# A minibinder for a Polyangiaceae outer membrane β-barrel protein

Our target is an outer membrane protein beta-barrel domain-containing protein from Polyangiaceae.

Target sequence: MTPAPTGATPAGQTAAPPSAGPDAPIKVEPRYKGRTSRYITWDANIEGALGYSFEGDHHLSGFGRVRGGLLFVNEEDIQAPAFRAVGLTYEISEFTPATFGLQAEFLSLNSGAWIQAGAMIDIQPRPGFMLGAGLSLLGVEAQVRWSEGDGAFIAVYGKLRIPLGIIGVALRD

Starting binder: RTARENVQENLEGARERHRDARAALEEAEANGEADDDPAMLAFKIFLDVAFGLEIPYYQGALKMVDELEARQ

A model of the two together, with the target as the first chain:
């Protein structure tokens, strides 16, 4: 029922039903379903990872990371609920005392599967991106970073992800 | 609504995985693996802890699903 100017029209110059129909369809985001992020809380993650870095010679690598931010629980997905998180990360590894980043995560409750993506930069600086995926608390992560003079390098990790916000809900009875 | 059932099923799976990890750790301790292969024992301890954390993780998820339903 575009355009609004056509006023909606058929059905006698009085448009259609009061607004019942046309504004939907698909132009709307989850928000329009009567719900703007109906349940938002803080979230925190702690992660530890071990793997290999392909910077120069191959070598063992590891990191510890924390993330703080927001967790969005979307009501209109009651049939397929998912948690979405976004936050800032701080990471320590054997190669740099500080890497800062922004990370997003999608978690499917139906399967327990999750994916993460983020951008980061350390203090040297080396900008980079990460992708992670896993089930429950365990997963894998790949990073790519750019080093001045050396170009891009990759690291891959197995990791443990501990979502403290969700676990804290359970402990709070 | 089926979401709640799926999370409950995942919680039950987590309990089973934790039971299995705990049993394997207890068997390894009883068989002296701390002396024979301490790295393998450390890995079994890690799995026991990790799968144990799955339980409150899914319990928290279940409570959040219930909160979603209550806000309907």
């Amino acid at each position: 029922m575009t355009p609004a100017p056509t006023g909606a029209t058929p059905a006698g110059q009085t448009a259609a039903p009061p607004s019942a129909g046309p504004d939907a369809p698909i132009k709307v985001e989850p928000r329009y379903k009567g719900r703007t992020s109906r349940y938002i809380t803080w979230d925190a993650n702690i992660e530890g990872a071990l793997g290999y870095s392909f910077e120069g010679d191959h070598h063992l690598s590891g990191f510890g990371r924390v993330r703080g931010g927001l967790l969005f629980v979307n009501e209109e997905d009651i049939q397929a609920p998912a948690f979405r998180a976004v936050g800032l990360t701080y990471e320590i590894s054997e190669f740099t005392p500080a890497t800062f980043g922004l990370q997003a995560e999608f978690l499917s409750l139906n399967s327990g599967a999750w994916i993460q993506a983020g951008a980061m930069i350390d203090i040297q600086p080396r900008p980079g991106f990460m992708l992670g995926a896993g089930l429950s608390l365990l997963g894998v992560e790949a990073q790519v970073r750019w080093s001045e003079g050396d170009g891009a390098f990759i690291a891959v990790y197995g990791k443990l992800r501990i979502p403290l916000g969700i676990i804290g809900v359970a402990l709070r009875d | 609504r089926t979401a709640r059932e799926n999370v409950q099923e995942n919680l039950e799976g987590a309990r089973e995985r934790h039971r299995d990890a705990r049993a394997a750790l207890e068997e390894a301790e009883a068989n002296g693996e701390a002396d024979d292969d301490p790295a393998m024992l450390a890995f079994k301890i890690f799995l026991d802890v990790a799968f144990g954390l799955e339980i409150p993780y899914y319990q928290g998820a279940l409570k959040m699903v219930d909160e979603l339903e209550a806000r309907q």

Every structure and every change in binding we discuss is computed, not measured.

## Along the binder's second helix

We begin with p.Phe46Ser + p.Gln59Leu. The binder's Phe46 rests against target Leu138, while its Gln59 grazes target Ala170. As a result of these swaps, predicted affinity decreases, so we keep the starting sequence as our parent. Ser46 finds no lasting partner, and Leu59 remains peripheral. Losing the aromatic contact may be the cost, though the swaps come together.

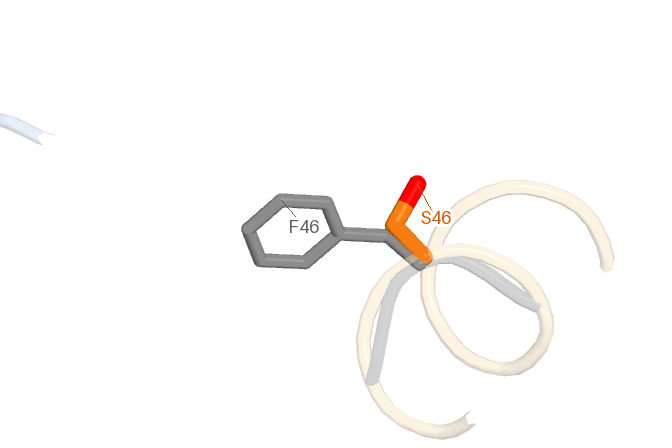
The site of p.Phe46Ser, with the old binder laid onto the new pose, the old side chain gray, the new one orange, and no target residue (blue in these close-ups) near enough to draw. Here and below, any dashes link polar atoms that lie close in one sampled model; the text goes by what most predictions agree on, which may be fewer bonds.

Now take p.Leu68Asn + p.Arg71Tyr + p.Gln72Ser. Binder Leu68 lies against target Val73 and Glu75, Arg71 brushes target Tyr39 and Glu75, and Gln72 hydrogen-bonds to that glutamate's backbone. When these swaps are applied, contact with the target should weaken, and we discard them. The variant cannot be placed reliably on the target, so we have no new contacts to explain why.

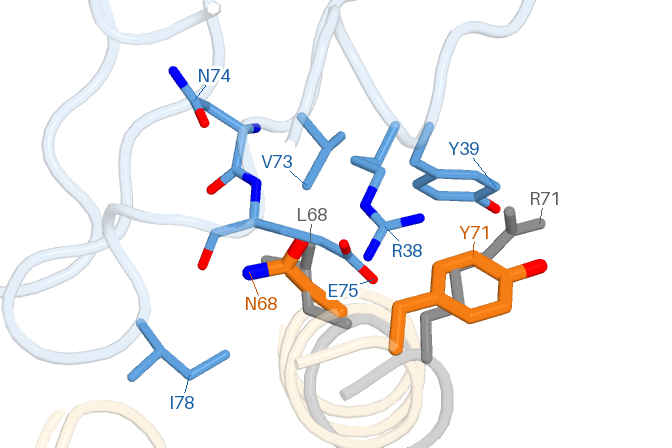
Here p.Leu68Asn + p.Arg71Tyr is laid onto the earlier pose, near target Tyr39, Val73 and Glu75.

Consider p.Ala61Gln, where the binder's alanine only just reaches target Leu109 and Ile166. The predicted change in binding is an increase, and this variant becomes the parent sequence. Gln61 settles against target Phe83 and Leu109, and binder Met64 and Arg71 pick up target Val73 and Tyr39, respectively. Glutamine probably fills space that alanine leaves open, without bringing a charge to a hydrophobic patch.

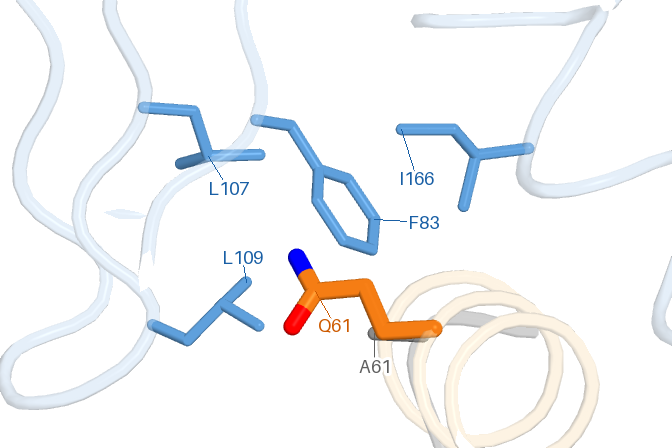
We see p.Ala61Gln among target Phe83, Leu107, Leu109 and Ile166.

Next comes p.Arg1Tyr + p.Gln61Glu + p.Glu67Ser. Binder Arg1 skims target Ile78, Gln61 has the contacts we just saw, and Glu67 leans on target Tyr39. Judged against the parent sequence, this variant's modelled hold is looser, and we drop it. Tyr1 stays marginal and Glu61 keeps glutamine's partners, but Ser67 lets go, and binder Tyr57 loses a hydrogen bond to target Arg161. Either the charge at 61 or the shortening at 67 could be responsible.

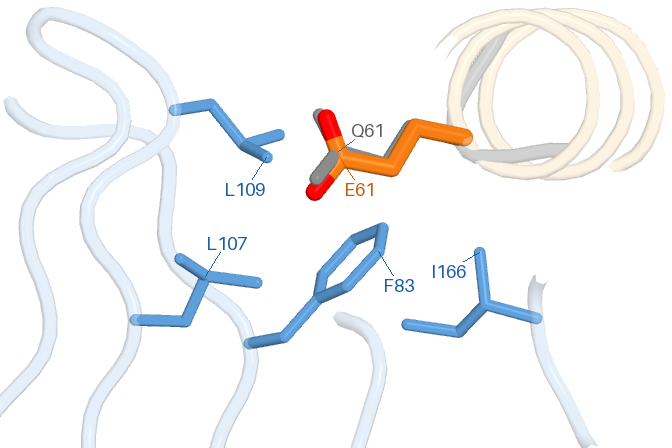
The p.Gln61Glu swap is shown with target Phe83, Leu107, Leu109 and Ile166.

In p.Arg1Lys + p.Arg71Gln, we replace the binder arginines that skim target Ile78 and rest on target Tyr39. When these swaps are introduced, the predicted complex is about as tight as before, so the parent stays. Lys1 has no steady partner, and Gln71 only brushes target Ser37 and Arg38. Neither arginine seems essential.

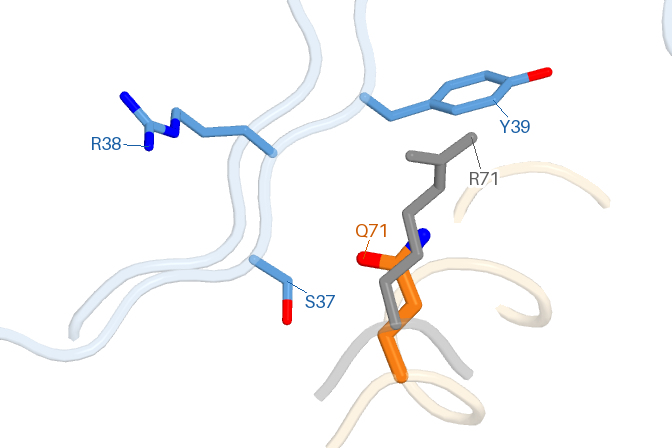
This view places p.Arg71Gln beside target Ser37, Arg38 and Tyr39.

What about p.Ile45Val, at a binder position with no lasting target contact? For this swap: essentially no predicted change in binding, and no new parent. Val45 also stays clear of the target. Binder Lys63 loses its salt bridge to target Asp173, while Gln72 gains a hydrogen bond to target Glu75, apparently with little net effect.

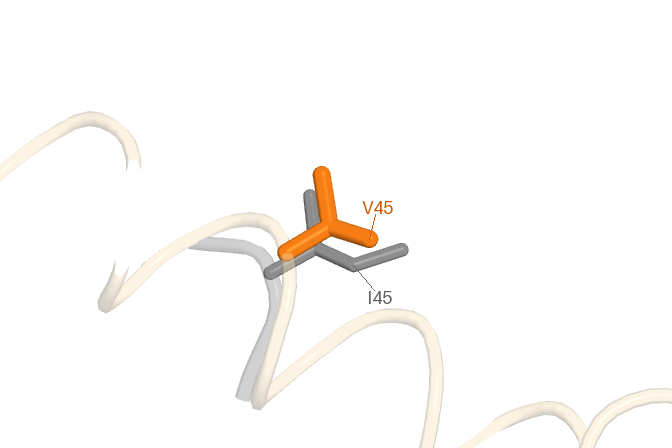
At p.Ile45Val, no target residue is close enough to draw.

With p.Gln61Arg, we return to the binder glutamine beside target Phe83 and Leu109. As a result of this swap, computed affinity falls, and glutamine stays. Arg61 touches target Leu109 and hydrogen-bonds to its backbone, but leaves Phe83. The supporting contacts of binder Tyr57, Met64 and Arg71 also thin out. A long, charged side chain seems to fit poorly here, even with a new hydrogen bond.

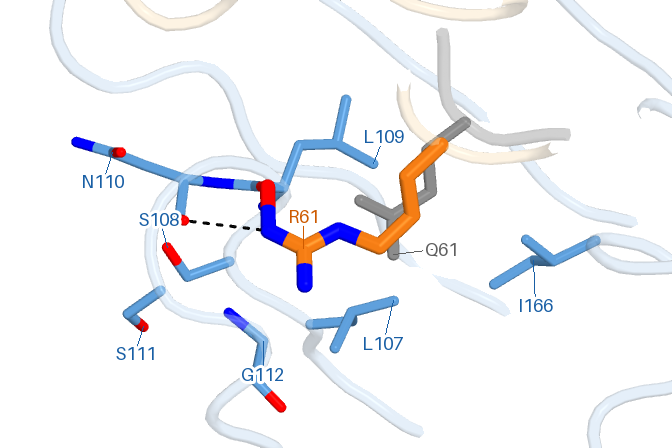
Here is p.Gln61Arg with target Leu107 through Gly112 and Ile166.

Then there is p.Gln59Met, where the binder's glutamine grazes target Ala170. When it is applied, contact with the target should persist largely unchanged, and we keep the parent. Methionine makes the same glancing contact, so extra hydrophobicity probably has little to work with.

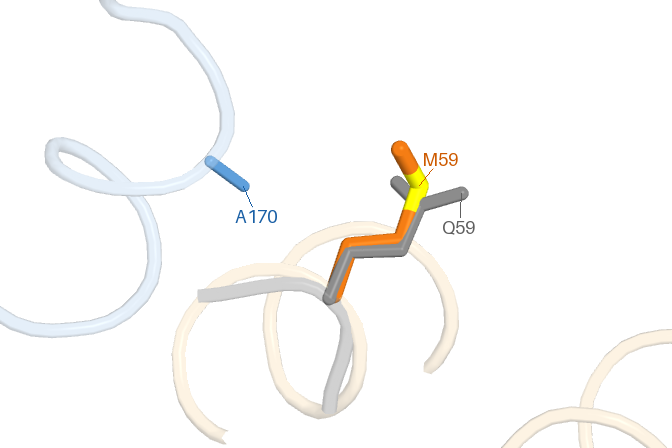
We see p.Gln59Met next to target Ala170.

In p.Pro56Ile + p.Gln61Ala, binder Pro56 starts against target Ile167, and Gln61 against target Phe83 and Leu109. The predicted change in binding is a large decrease, so we reject the pair. Ile56 meets target Leu171 instead, and Ala61 keeps only Leu109. Binder Tyr57 loses target Arg161 and Ile167. Undoing the glutamine likely explains part of this, and removing proline may also alter how the helix presents Tyr57.

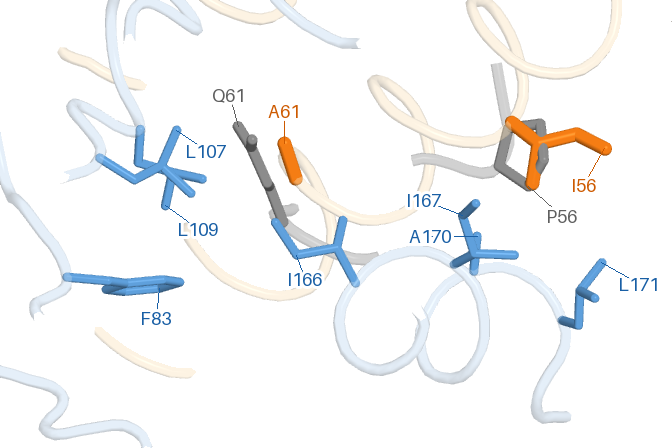
The p.Pro56Ile + p.Gln61Ala pair appears with target Phe83, Leu109, Ile167 and Leu171.

## Both helices and the target's Leu109 loop

Now for p.Asn10Arg + p.Leu68Gly. Asn10, on the binder's first helix, lightly touches the target loop from Leu109 to Gly112. Leu68, on the second, lies against target Arg38, Val73 and Asn74. Judged against the parent sequence, the modelled hold is firmer, and we carry both swaps forward. Arg10 hydrogen-bonds to the backbone of target Leu109 and Asn110 and rests on Gly112. Gly68 merely skims target Tyr39, while binder Val65 reaches target Glu75. The gain could come from gripping the loop, from relieving crowding at 68, or both.

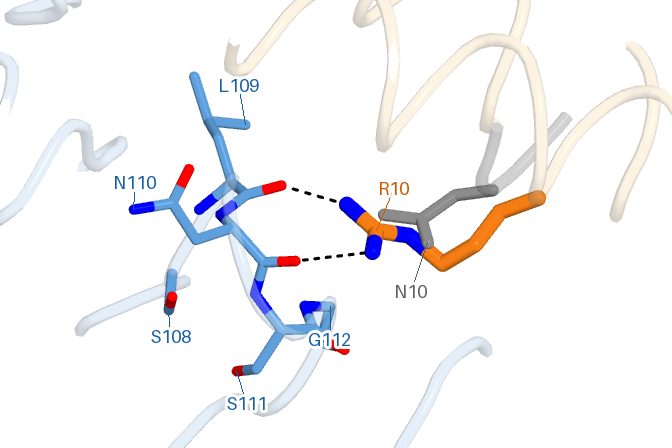
This view shows p.Asn10Arg along target Ser108 through Gly112.

Take p.Gln61Lys + p.Gly68Leu, with binder Gln61 now against target Phe83 and Gly68 skimming target Tyr39. When these swaps are introduced, the predicted complex is much weaker, and neither is kept. Lys61 contacts target Phe83 and Leu109 and bonds to the Ser108 backbone, while Leu68 meets target Ser37 and Val73. Yet binder Tyr57 loses target Leu137. Charge at 61 and bulk at 68 are both suspects, and touching Phe83 is evidently not enough.

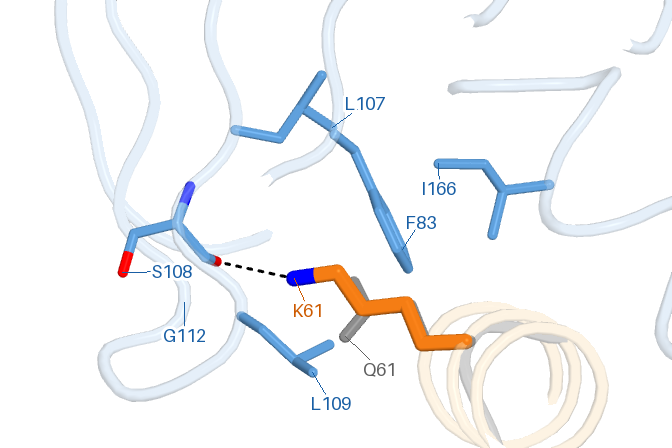
Here p.Gln61Lys sits among target Phe83, Ser108, Leu109 and Ile166.

Next is p.Asn6Leu + p.Arg10Asn + p.Ala50Val. Binder Asn6 hydrogen-bonds to target Asn110, Arg10 holds that loop's backbone, and Ala50 just reaches target Leu137. For this combination: a better predicted binder, and our new parent sequence. Leu6 lies against target Pro81 and Asn110, and Asn10 keeps a bond to the Leu109 backbone. Val50 nestles among target Leu137, Leu138 and Leu160, and binder Met64 gains a backbone hydrogen bond to target Tyr39. Filling the leucine patch is an appealing explanation, although valine is not tested alone.

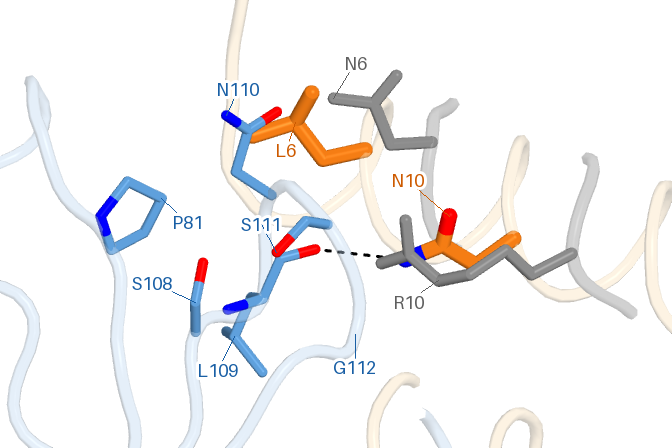
We see p.Asn6Leu + p.Arg10Asn with target Pro81, Leu109 and Asn110.

## Around target Leu137 and the interface edges

Consider p.Phe46Trp + p.Leu53Pro. Binder Phe46 now has no steady partner, and Leu53 brushes target Leu137, Ile162 and Ile167. As a result of these swaps, predicted affinity drops, and we set them aside. Trp46 reaches target Leu138 and Pro53 stays marginal, but binder Val50 loses target Leu137 and Leu160. Proline may distort the helix, or tryptophan may crowd the valine out.

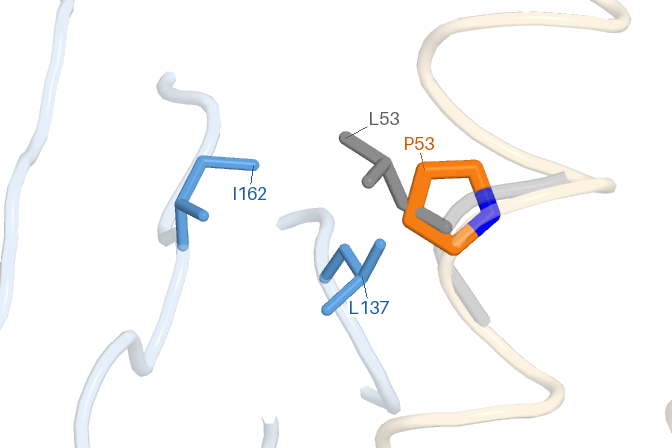
The p.Leu53Pro swap is drawn with target Leu137 and Ile162.

In p.Glu67Trp, we replace the binder glutamate that leans on target Tyr39. When this is applied, contact with the target should weaken, so glutamate stays. Trp67 keeps Tyr39 and adds target Val169; these contacts do not explain the loss.

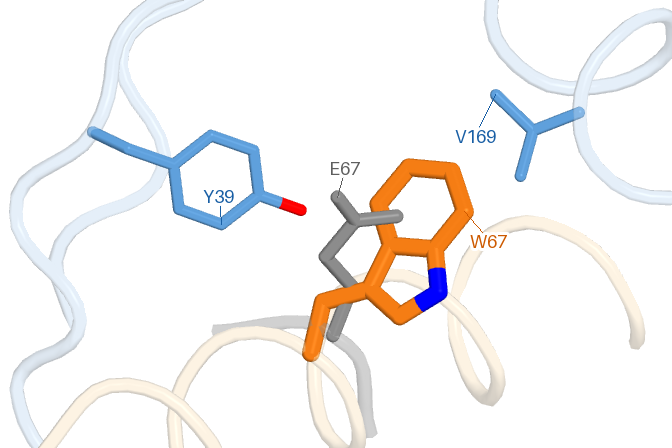
Here is p.Glu67Trp with target Tyr39 and Val169.

Now p.Glu54Ala, where the binder's glutamate hydrogen-bonds to target Ser136 and lies against it and Leu137. The predicted change in binding is a steep decrease, and we keep glutamate. No trustworthy binding pose emerges. Alanine cannot make that side-chain hydrogen bond, which suggests that Glu54 helps locate the helix on this loop.

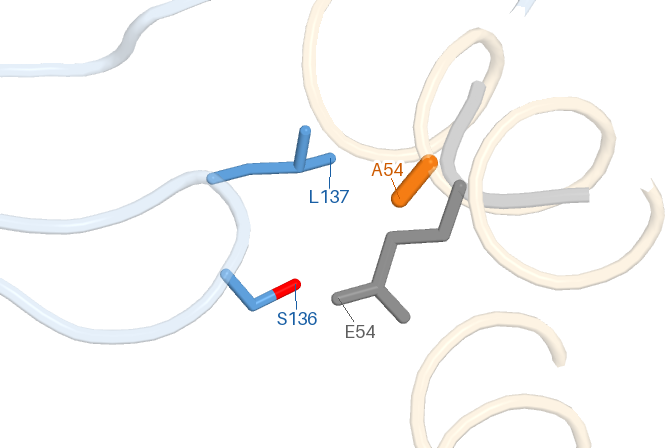
The site of p.Glu54Ala is shown with target Ser136 and Leu137.

With p.Leu6Gly, we remove the binder side chain lying against target Pro81 and Asn110. Judged against the parent sequence, the modelled hold is neither clearly firmer nor looser, so leucine stays. Gly6 only grazes target Leu109 and Asn110, while binder Asn10 adds a bond to the Asn110 backbone. Leucine appears dispensable, which points indirectly toward Val50 in the earlier gain.

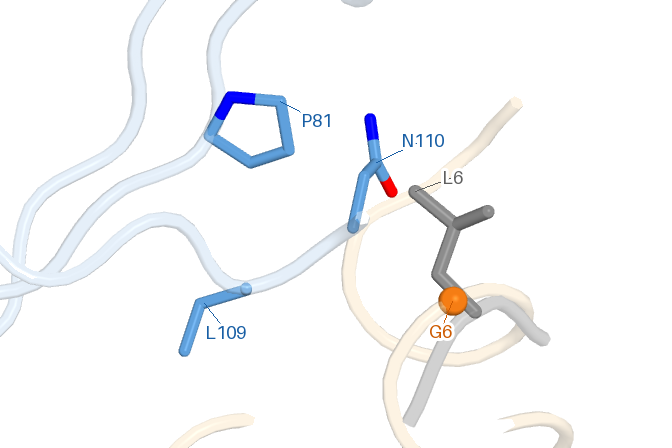
We see p.Leu6Gly near target Pro81, Leu109 and Asn110.

Take p.Tyr57Arg. The binder's tyrosine sits among target Ser136, Leu137, Pro163, Ile166 and Ile167, and hydrogen-bonds to Arg161. When this swap is introduced, the predicted complex is far weaker, and we retain tyrosine. Arg57 keeps only target Ser136 and Pro163, and binder Val50 loses target Leu160. Arginine probably fails to replace the ring's hydrophobic surface, and it brings positive charge toward the target's Arg161.

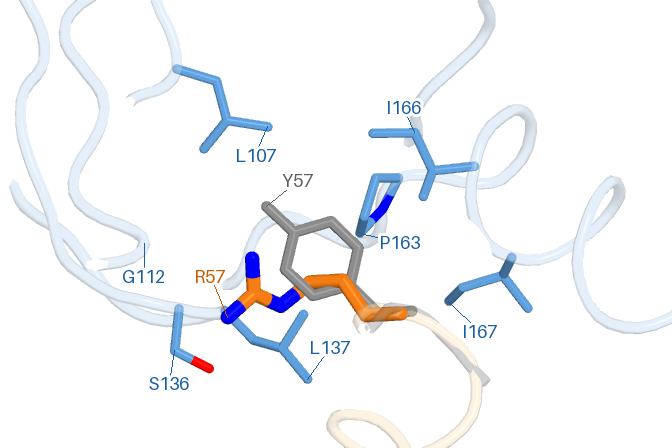
This view places p.Tyr57Arg among target Ser136, Leu137, Pro163, Ile166 and Ile167.

## The interface as a whole

Our best design carries p.Asn6Leu + p.Ala50Val + p.Ala61Gln + p.Leu68Gly. It is predicted to bind far better than the start, with a confidently modelled interface.

Final binder: RTARELVQENLEGARERHRDARAALEEAEANGEADDDPAMLAFKIFLDVVFGLEIPYYQGQLKMVDEGEARQ

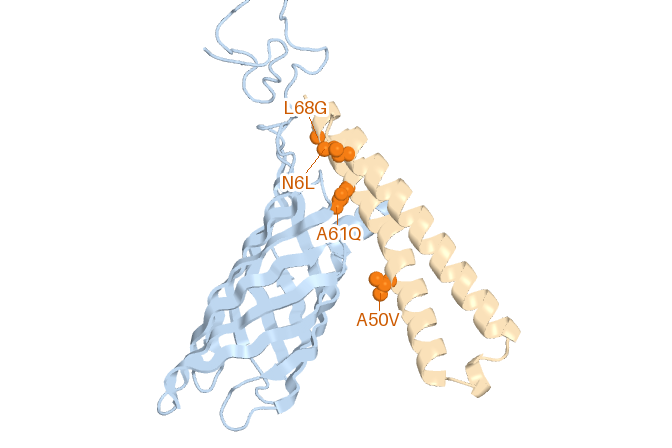
The whole final complex shows the target in pale blue, the binder in pale orange, and side chains that differ from the start as orange spheres.

So what does this target want? The predictions favor a second helix anchored by binder Glu54, hydrogen-bonding to target Ser136, and Tyr57, combining an aromatic ring with a bond to target Arg161. Around these, they favor neutral glutamine at 61 against target Phe83 and, less certainly, a compact hydrophobic residue at 50 and glycine at 68. Binder Pro56 and Met64 cover further hydrophobic surface, though neither is tested alone, and Asn10 holds the target's Leu109 backbone.

Binder positions 1, 6, 45, 59 and 71 tolerate some change. The predictions argue against alanine at 54, arginine at 57 or 61, and tryptophan at 67. With less certainty, they also discourage other charges at 61 and proline at 53.